# Shaping a minibinder against a bacterial adenylyltransferase

The target was a probable bacterial nicotinate-nucleotide adenylyltransferase, and the starting design was a 93-residue minibinder.

Target sequence: MTSIGIFGGSFNPPHVAHQLVALYVLETQAVDELWLVPVFEHPLGKKPAAPFEHRVEQCERLAASLPRTRVSRAEQESGEARTVDLLEWLHRQHPGTKFALVLGTDLNAERPQWKNFDRIQQLARLITVQRGGFTQGETNLVLPEVSSTHVRALLKSGGEVSHLVPREVLAAIRAARTYT

Starting design: MSFKELKELYKKLEEAKKEIKEKGLEKELKNHISLALFQKNNGEPKVIFQTLSGIKLAPPKKAKEIVENLKPESEAEEIYKKGLKEIVEELDI

The two are predicted to dock like this:
Amino acid sequence: MTSIGIFGGSFNPPHVAHQLVALYVLETQAVDELWLVPVFEHPLGKKPAAPFEHRVEQCERLAASLPRTRVSRAEQESGEARTVDLLEWLHRQHPGTKFALVLGTDLNAERPQWKNFDRIQQLARLITVQRGGFTQGETNLVLPEVSSTHVRALLKSGGEVSHLVPREVLAAIRAARTYT
Amino acid sequence: MSFKELKELYKKLEEAKKEIKEKGLEKELKNHISLALFQKNNGEPKVIFQTLSGIKLAPPKKAKEIVENLKPESEAEEIYKKGLKEIVEELDI
């Protein structure tokens, strides 16, 4: 029986807090794999500043630093914008798979308030994460305070980001001139 | 250790970052070591390090060794390492 963690978000750009959360999930939440699922398009919502293909490449660099992690284009492939519809699609594509959904206020900020929450809970186990840290059951976690908004502001102003963005992710940002 | 106690310990790194910023040394901080702290109740606290060579989970003694072996190349990196040392030394009790 395969269990897959779904870590959705804009990843605009991915940063060190995303990386730390990912390893935390892999080490503590009993998933066989973790999928980074970058947001594709939000016709009625906020669009990430960076092109989807740039964010996919940056997520690939993040995933390469982690065990059992890959990037999934599931939002693009499914055409689904709502989490519940994406999960329905994922179950159709992967019969017999169990999903765990990583939820966080800051790390998933581009996702709207969870309508159909009861259905989402039927489709996936929920893993809650907060910026700065959280308590979940018997586990206490403290994370650095990092936001993609702050990273983007520093990149635009020529500020230093090497302590906020993993080296290979930053290399991809520089090569594509994302956020200049 | 409680969540509140872990957060207070983590502030030593925030203090180091504040000192670096106040001295105008941010551009000298080229080390991208970041960490998360976690502890299951009544268990051994652990450190997740993000380093140049990847990301690693370490118990307190190994975390202390990792920090001790860091080789700072600037005043900013020395200040940052001092904050890291304060954290890992408190965890290794």
């Amino acid at each position: 029986m395969t269990s897959i963690g779904i870590f959705g978000g804009s990843f605009n750009p991915p940063h060190v807090a995303h990386q730390l959360v990912a390893l935390y999930v892999l080490e503590t939440q009993a998933v066989d794999e973790l999928w980074l699922v970058p947001v594709f398009e939000h016709p009625l919502g906020k669009k990430p500043a960076a092109p989807f293909e740039h964010r996919v490449e940056q997520c690939e660099r993040l995933a390469a630093s982690l065990p059992r992690t890959r990037v999934s284009r599931a939002e693009q492939e499914s055409g689904e914008a709502r989490t519940v519809d994406l999960l329905e699609w994922l179950h159709r594509q992967h019969p017999g798979t169990k999903f765990a959904l990583v939820l966080g206020t800051d790390l998933n900020a581009e996702r709207p308030q969870w309508k159909n929450f009861d259905r989402i809970q039927q489709l996936a186990r929920l893993i809650t994460v907060q910026r700065g840290g959280f308590t979940q059951g018997e586990t206490n976690l403290v994370l650095p305070e990092v936001s993609s908004t702050h990273v983007r502001a520093l990149l635009k102003s020529g500020g230093e980001v090497s302590h906020l963005v993993p080296r290979e992710v930053l290399a991809a940002i520089r090569a594509a001139r994302t956020y200049t | 250790m409680s969540f509140k106690e872990l957060k207070e310990l983590y502030k030593k790194l925030e203090e180091a970052k504040k000192e670096i910023k106040e001295k105008g040394l941010e551009k000298e901080l080229k080390n991208h070591i970041s960490l998360a702290l976690f502890q299951k109740n009544n268990g051994e606290p652990k450190v997740i390090f993000q380093t140049l060579s990847g990301i690693k989970l370490a118990p307190p003694k190994k975390a202390k060794e990792i920090v001790e072996n860091l080789k700072p190349e600037s005043e900013a990196e020395e200040i940052y390492k001092k904050g890291l040392k304060e954290i890992v030394e408190e965890l290794d009790i």

The binder's first strand ran alongside a target strand, with binder L37, Q39 and N41 making backbone hydrogen bonds to target V142, N140 and E138, respectively. Binder A36, F38, I48 and I55 covered a largely nonpolar surface that included target L20, L23 and L141. The binder's first helix lay against target V142 and its neighbors, while binder H32 reached target H163 in a loop.

All structures were models, and computation rather than experiment decided whether a change helped or hurt binding. Each mutant was compared with its parent, the best design up to that point.

## The paired strands

K40F gave a far poorer predicted binder. Binder K40 had only grazed target E138 and T139, yet with phenylalanine the complex could not be modelled reliably. Losing a positive charge near the glutamate may have mattered, although such faint contacts hardly explain so large an effect.

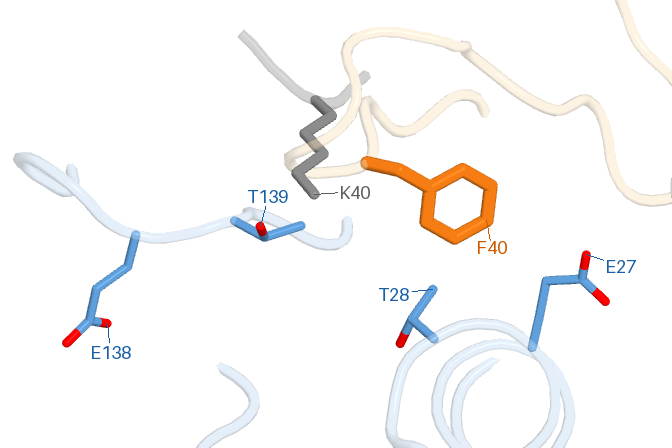
K40F near target E138 and T139, with the old side chain in gray, the new one in orange and target residues in blue. Throughout, dashed lines are the polar contacts of just the one model drawn; the description keeps to bonds found in a majority of the models.

Together, F38E and Q39L sharply reduced predicted binding, and the binder's placement became uncertain. Binder F38 had rested against target T28 and L141, while Q39 had paired with the backbone of target N140. A carboxylate is costly to bury where an aromatic ring once sat, which suggests a cause, but the leucine could also have contributed.

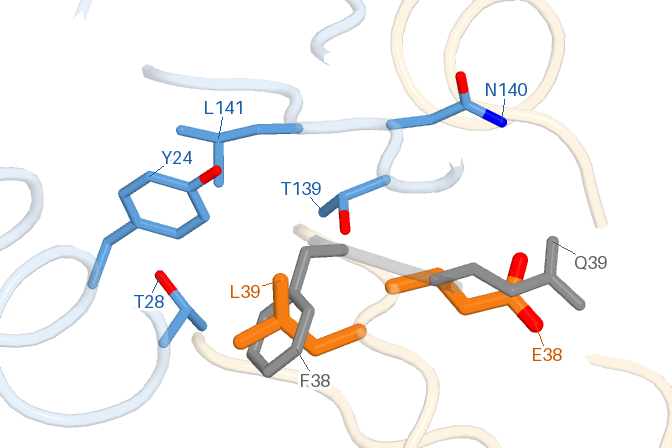
F38E and Q39L, laid onto the parent's pose, near target Y24, T28, N140 and L141.

## The first helix and the second strand

The L9V mutant ranked lower than the parent. Neither side chain at this position in the binder's first helix touched the target consistently. Elsewhere, binder Q50 gained contact with target V16 and Q19, and binder L52 with target R167, while binder I48 lost target Y24. Valine is shorter than leucine and less suited to helices, so the cost may have arisen within the binder's own fold.

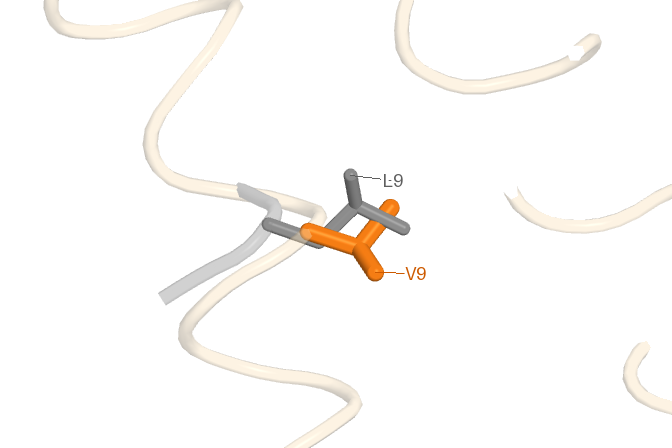
L9V, with no target residue close enough to be drawn.

With S2Q and Q50H, the modelled interface deteriorated. Binder position 2 merely brushed target N140 before and after. H50 engaged more closely than the glutamine had, lying against target V16 and P166 and hydrogen bonding to target Q19. However, binder K7, F38 and I48 lost contact with target V142, L141 and Y24, respectively. These losses may have outweighed the gains, which also included binder F38 reaching target Y24.

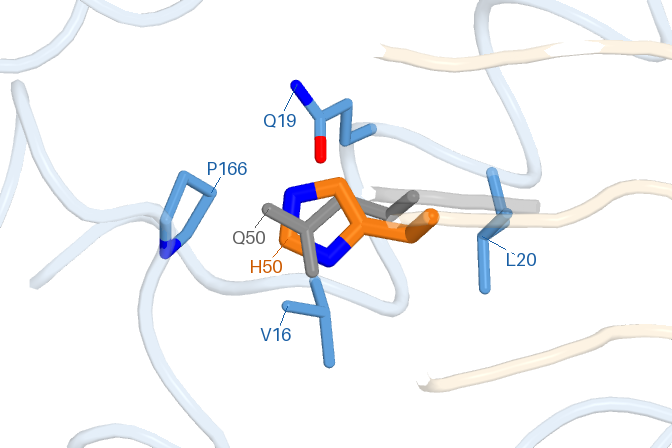
Q50H beside target V16, Q19, L20 and P166.

## The strand edge and adjoining loop

Q39T improved predicted binding. Threonine preserved the backbone pairing with target N140 and added a further hydrogen bond to that residue. Its branched side chain favors strands and holds a hydroxyl close to the backbone, which plausibly suited this polar edge. Binder L52 also gained contact with target R167, while binder K7 loosened from target V142. This mutant became the parent.

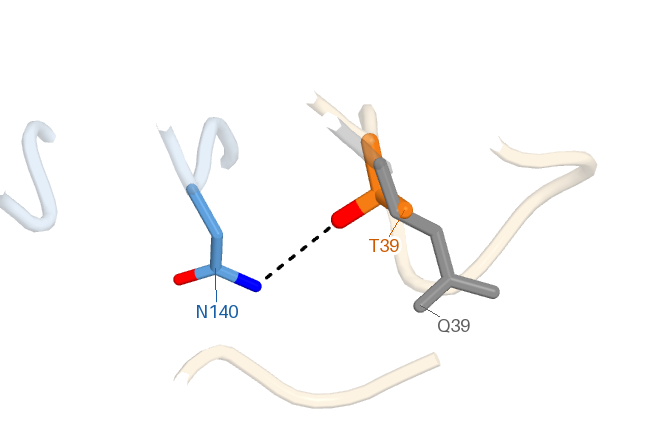
Q39T beside target N140.

K27V scored far below the new parent. Binder K27, in a loop, had made only glancing contact with target E160, but the valine mutant had no dependable docking position. Valine may have removed a helpful charge attraction or constrained the loop; the contacts alone did not account for the result.

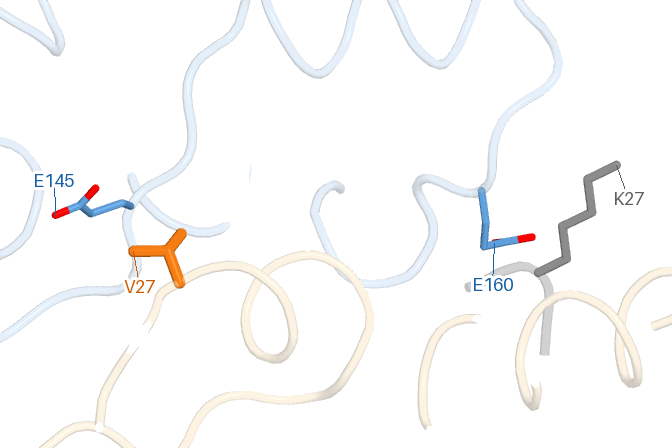
K27V, laid onto the parent's pose, near target E145 and E160.

The combination of S34N and L37Q was a much poorer predicted binder, with no convincing arrangement of the two chains. Binder S34 had fitted against target V16, and binder L37 had paired with the backbone of target V142. Glutamine can make the same backbone bonds, so any harm at position 37 probably came from losing a nonpolar side chain. Asparagine might equally have crowded the valine at the other site.

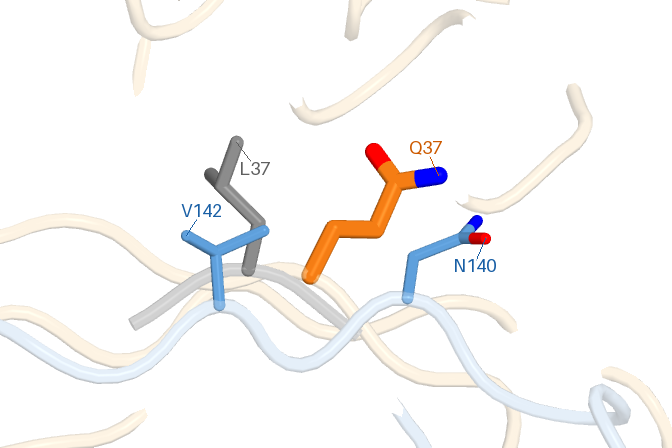
L37Q beside target N140 and V142.

Predicted binding fell steeply with T39H. The parent's hydrogen bonds to target N140 gave way to a complex too uncertain to interpret. Since both flexible glutamine and compact threonine had been accommodated here, polarity alone was evidently insufficient, and the rigid ring may have fitted the strand edge badly.

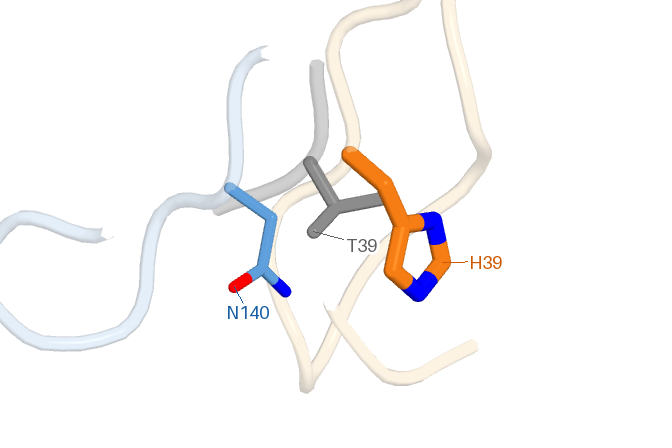
T39H beside target N140.

## The nonpolar surface and its rim

K30S with A36D ranked far lower and left the binding geometry unresolved. Binder K30 had only skimmed target S162, whereas binder A36 had sat directly against target L20. Forcing a charged aspartate against leucine seems the likelier problem, although the two substitutions were not tested separately.

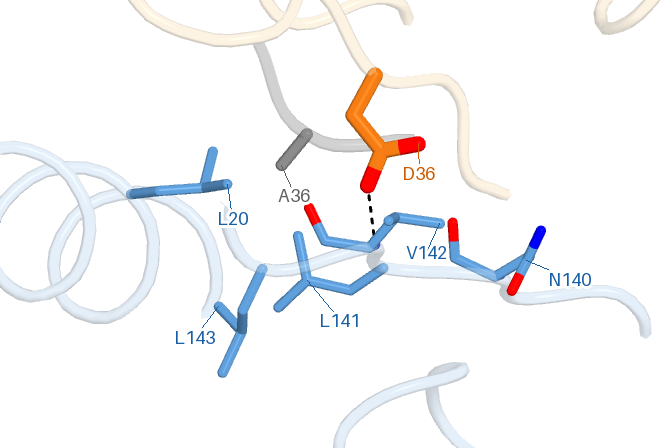
A36D among target L20, L141, V142 and L143.

The modelled interface deteriorated greatly with I55Y. Isoleucine in the binder's third strand had contacted target Q19, L20, L23, S65 and L66. Tyrosine kept only L23 of these and reached target P67 instead, while binder Q50 moved against target Q19. The long, flat ring apparently could not settle into a hollow that suited a branched aliphatic group.

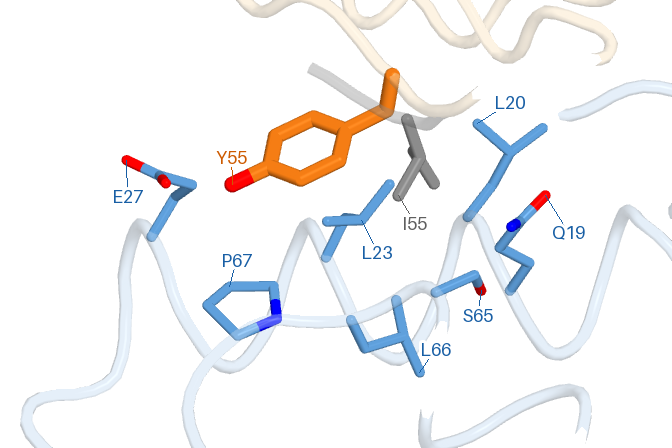
I55Y near target Q19, L20, L23, S65, L66 and P67.

A36I was also a far poorer predicted binder. Alanine's methyl group had met target L20, but the isoleucine mutant could not be positioned with any certainty. Isoleucine is hydrophobic and favors strands, so lack of room is the natural inference. The same limit could have affected aspartate, which is also larger than alanine.

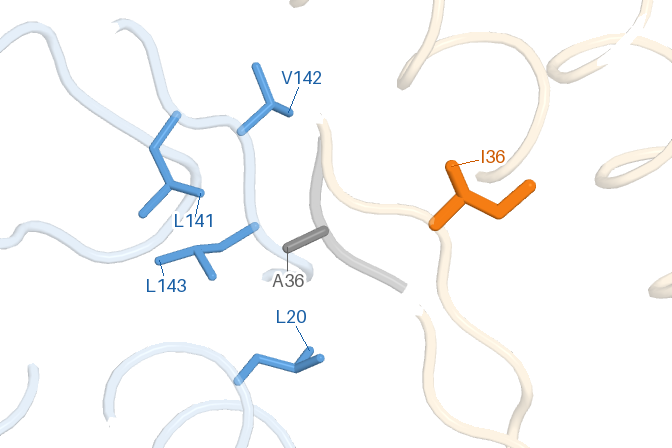
A36I, laid onto the parent's pose, near target L20, L141, V142 and L143.

Pairing K27R with Q50M markedly reduced predicted binding. Binder R27 retained the positive charge but only brushed target G158, G159 and E160. Binder M50 lay against target V16 and Q19 more closely than the glutamine had. Meanwhile, binder T39 lost its extra hydrogen bond to target N140, and binder I55 lost target L20. As in the mutant carrying H50, closer contact at position 50 came with losses elsewhere, though neither mutant isolated that position.

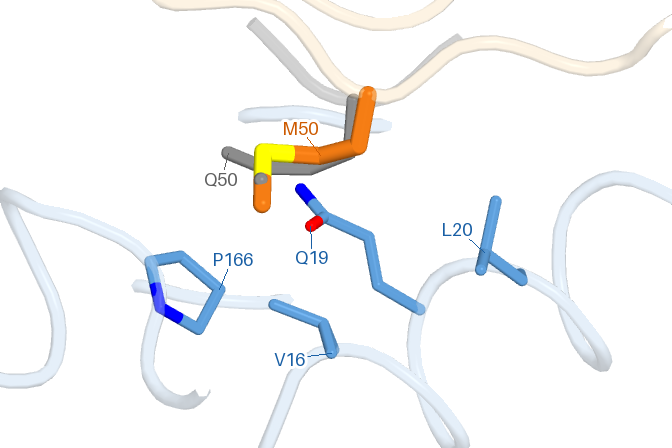
Q50M beside target V16, Q19, L20 and P166.

I48Y scored well below the parent. Isoleucine in the binder's second strand had nestled among target L20, L23 and Y24. Tyrosine retained L23 but exchanged the others for target E27 and L141, and binder Y10 lost target L143. As at position 55, the larger aromatic side chain gave up L20, suggesting that shape mattered more than bulk on this surface.

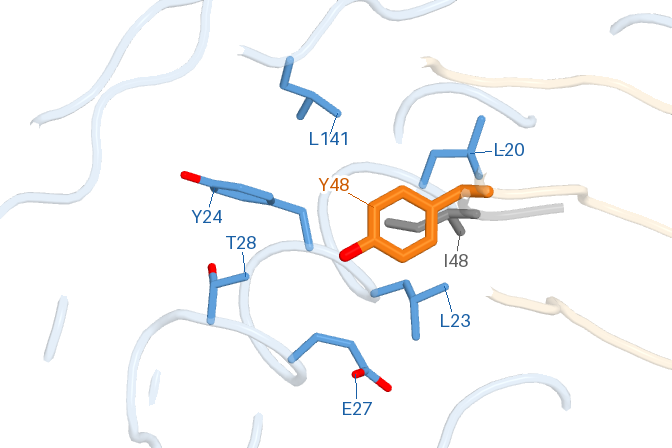
I48Y among target L20, L23, Y24, E27 and L141.

## The helix face and outer contacts

The double mutant F3S and K7S was a better predicted binder. Binder F3 had spread across target G133, F134, N140 and V142, whereas S3 kept only N140. Binder K7 had lightly touched target V142, and S7 made similarly faint contact with target G132, G133 and V142. Binder L6 lost target N140, T39 lost its extra hydrogen bond, and N41 lost its close side-on contact with target E138.

Since contacts were mostly lost, they did not explain the improvement. Smaller side chains may have eased the helix's fit beside the target's glycine-containing loop, but neither serine could be credited alone. Both were carried forward into the new parent.

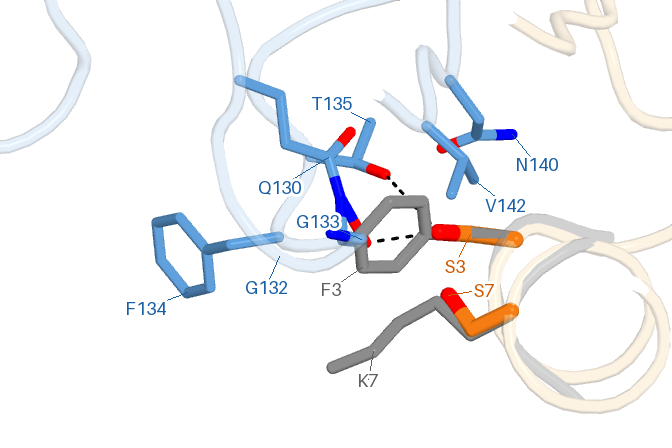
F3S and K7S near target G132, G133, F134, N140 and V142.

K30M combined with L57Y ranked far below this parent. Binder M30 brushed target S162, where the lysine had made no consistent contact, and binder Y57 lay against target E27 just as leucine had. The visible losses were elsewhere: binder H32 no longer hydrogen bonded to the backbone of target S162, and binder Q50 and L52 released target V16 and R167. Either substitution may have shifted the binder's seating.

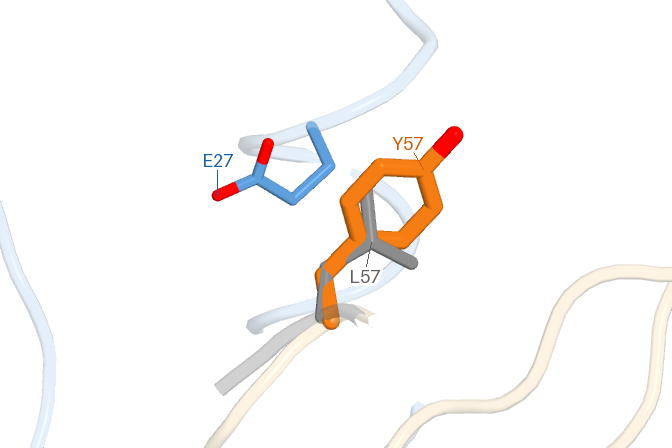
L57Y beside target E27.

Predicted binding was greatly reduced by H32E together with I48V, and no trustworthy complex emerged. Binder H32 had lain against target S162 and H163 and hydrogen bonded to the backbone of both. Glutamate lacks the ring and cannot normally donate a hydrogen bond from its side chain. Valine also shortened the binder side chain facing target L20, L23 and Y24, so either site could have been responsible.

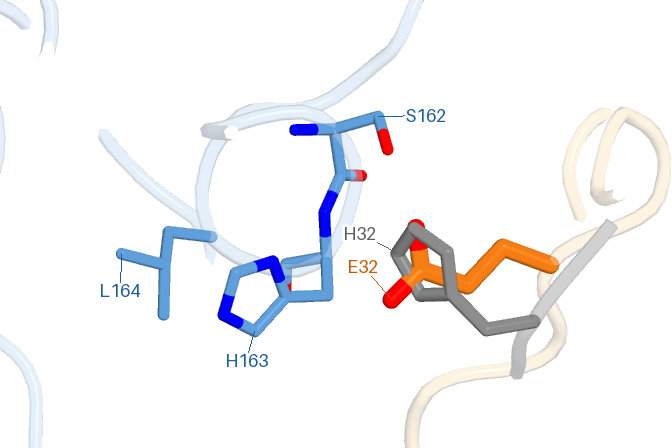
H32E beside target S162, H163 and L164.

With S7K and H32F, the modelled interface was much poorer. The restored binder K7 hydrogen bonded to the backbone of target G132, where serine had only grazed the loop, and binder N41 and N42 gained contacts with target E138 and N140. Binder F32, however, made no lasting contact, forfeiting the histidine's hold on target S162 and H163. Phenylalanine has no ring nitrogens for hydrogen bonding, which offers a likely explanation, although the lysine's part was not isolated.

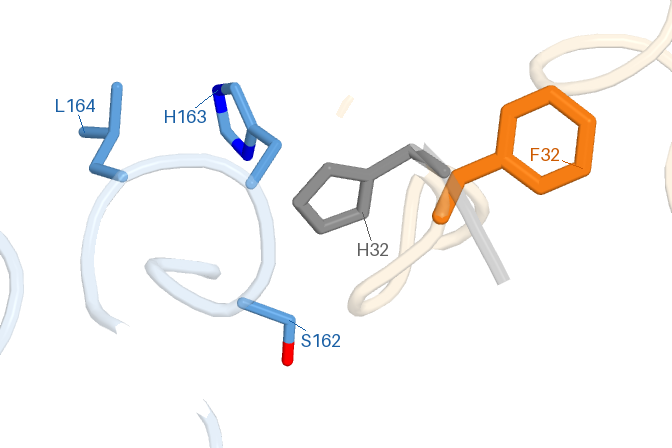
H32F beside target S162, H163 and L164.

## What the target favors

The best design carried F3S, K7S and Q39T. It ranked far above the starting design, and its interface was predicted with confidence.

Final design: MSSKELSELYKKLEEAKKEIKEKGLEKELKNHISLALFTKNNGEPKVIFQTLSGIKLAPPKKAKEIVENLKPESEAEEIYKKGLKEIVEELDI

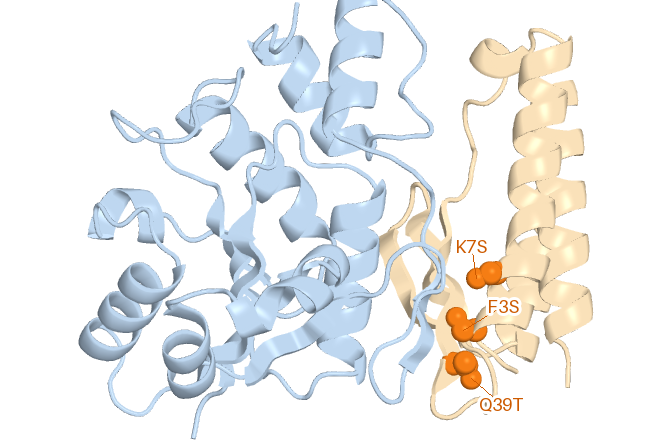
The final complex, with the target in pale blue, the binder in pale orange and the substituted side chains as orange spheres.

The predictions favor a binder that pairs its strand with the target's, from E138 to V142, through binder L37, T39 and N41. Threonine was the preferred side chain facing target N140, and lysine was better than phenylalanine at binder position 40. On the nonpolar surface, the models favor a very small residue at binder position 36, against target L20, and branched aliphatic side chains at 48 and 55, against target L20 and L23. Binder F38 covered target Y24, T28 and L141, while binder Y10 covered target V142 to P144.

At the margins, the predictions favor a hydrogen-bonding histidine at binder position 32, beside target S162 and H163, and serines at 3 and 7 together, although this evidence came from paired substitutions. Binder S34 and Q50 remained against target V16, with Q50 also hydrogen bonding to target Q19.

The models argue against enlarging binder position 36, placing tyrosine at 48 or 55, putting histidine at 39, and probably burying acidic groups at 36 or 38. Even binder L9, K27 and K40, with little or no target contact, were better left in place than given the replacements tried. Overall, the predictions favor an intact strand pairing and closely fitted side chains over added bulk.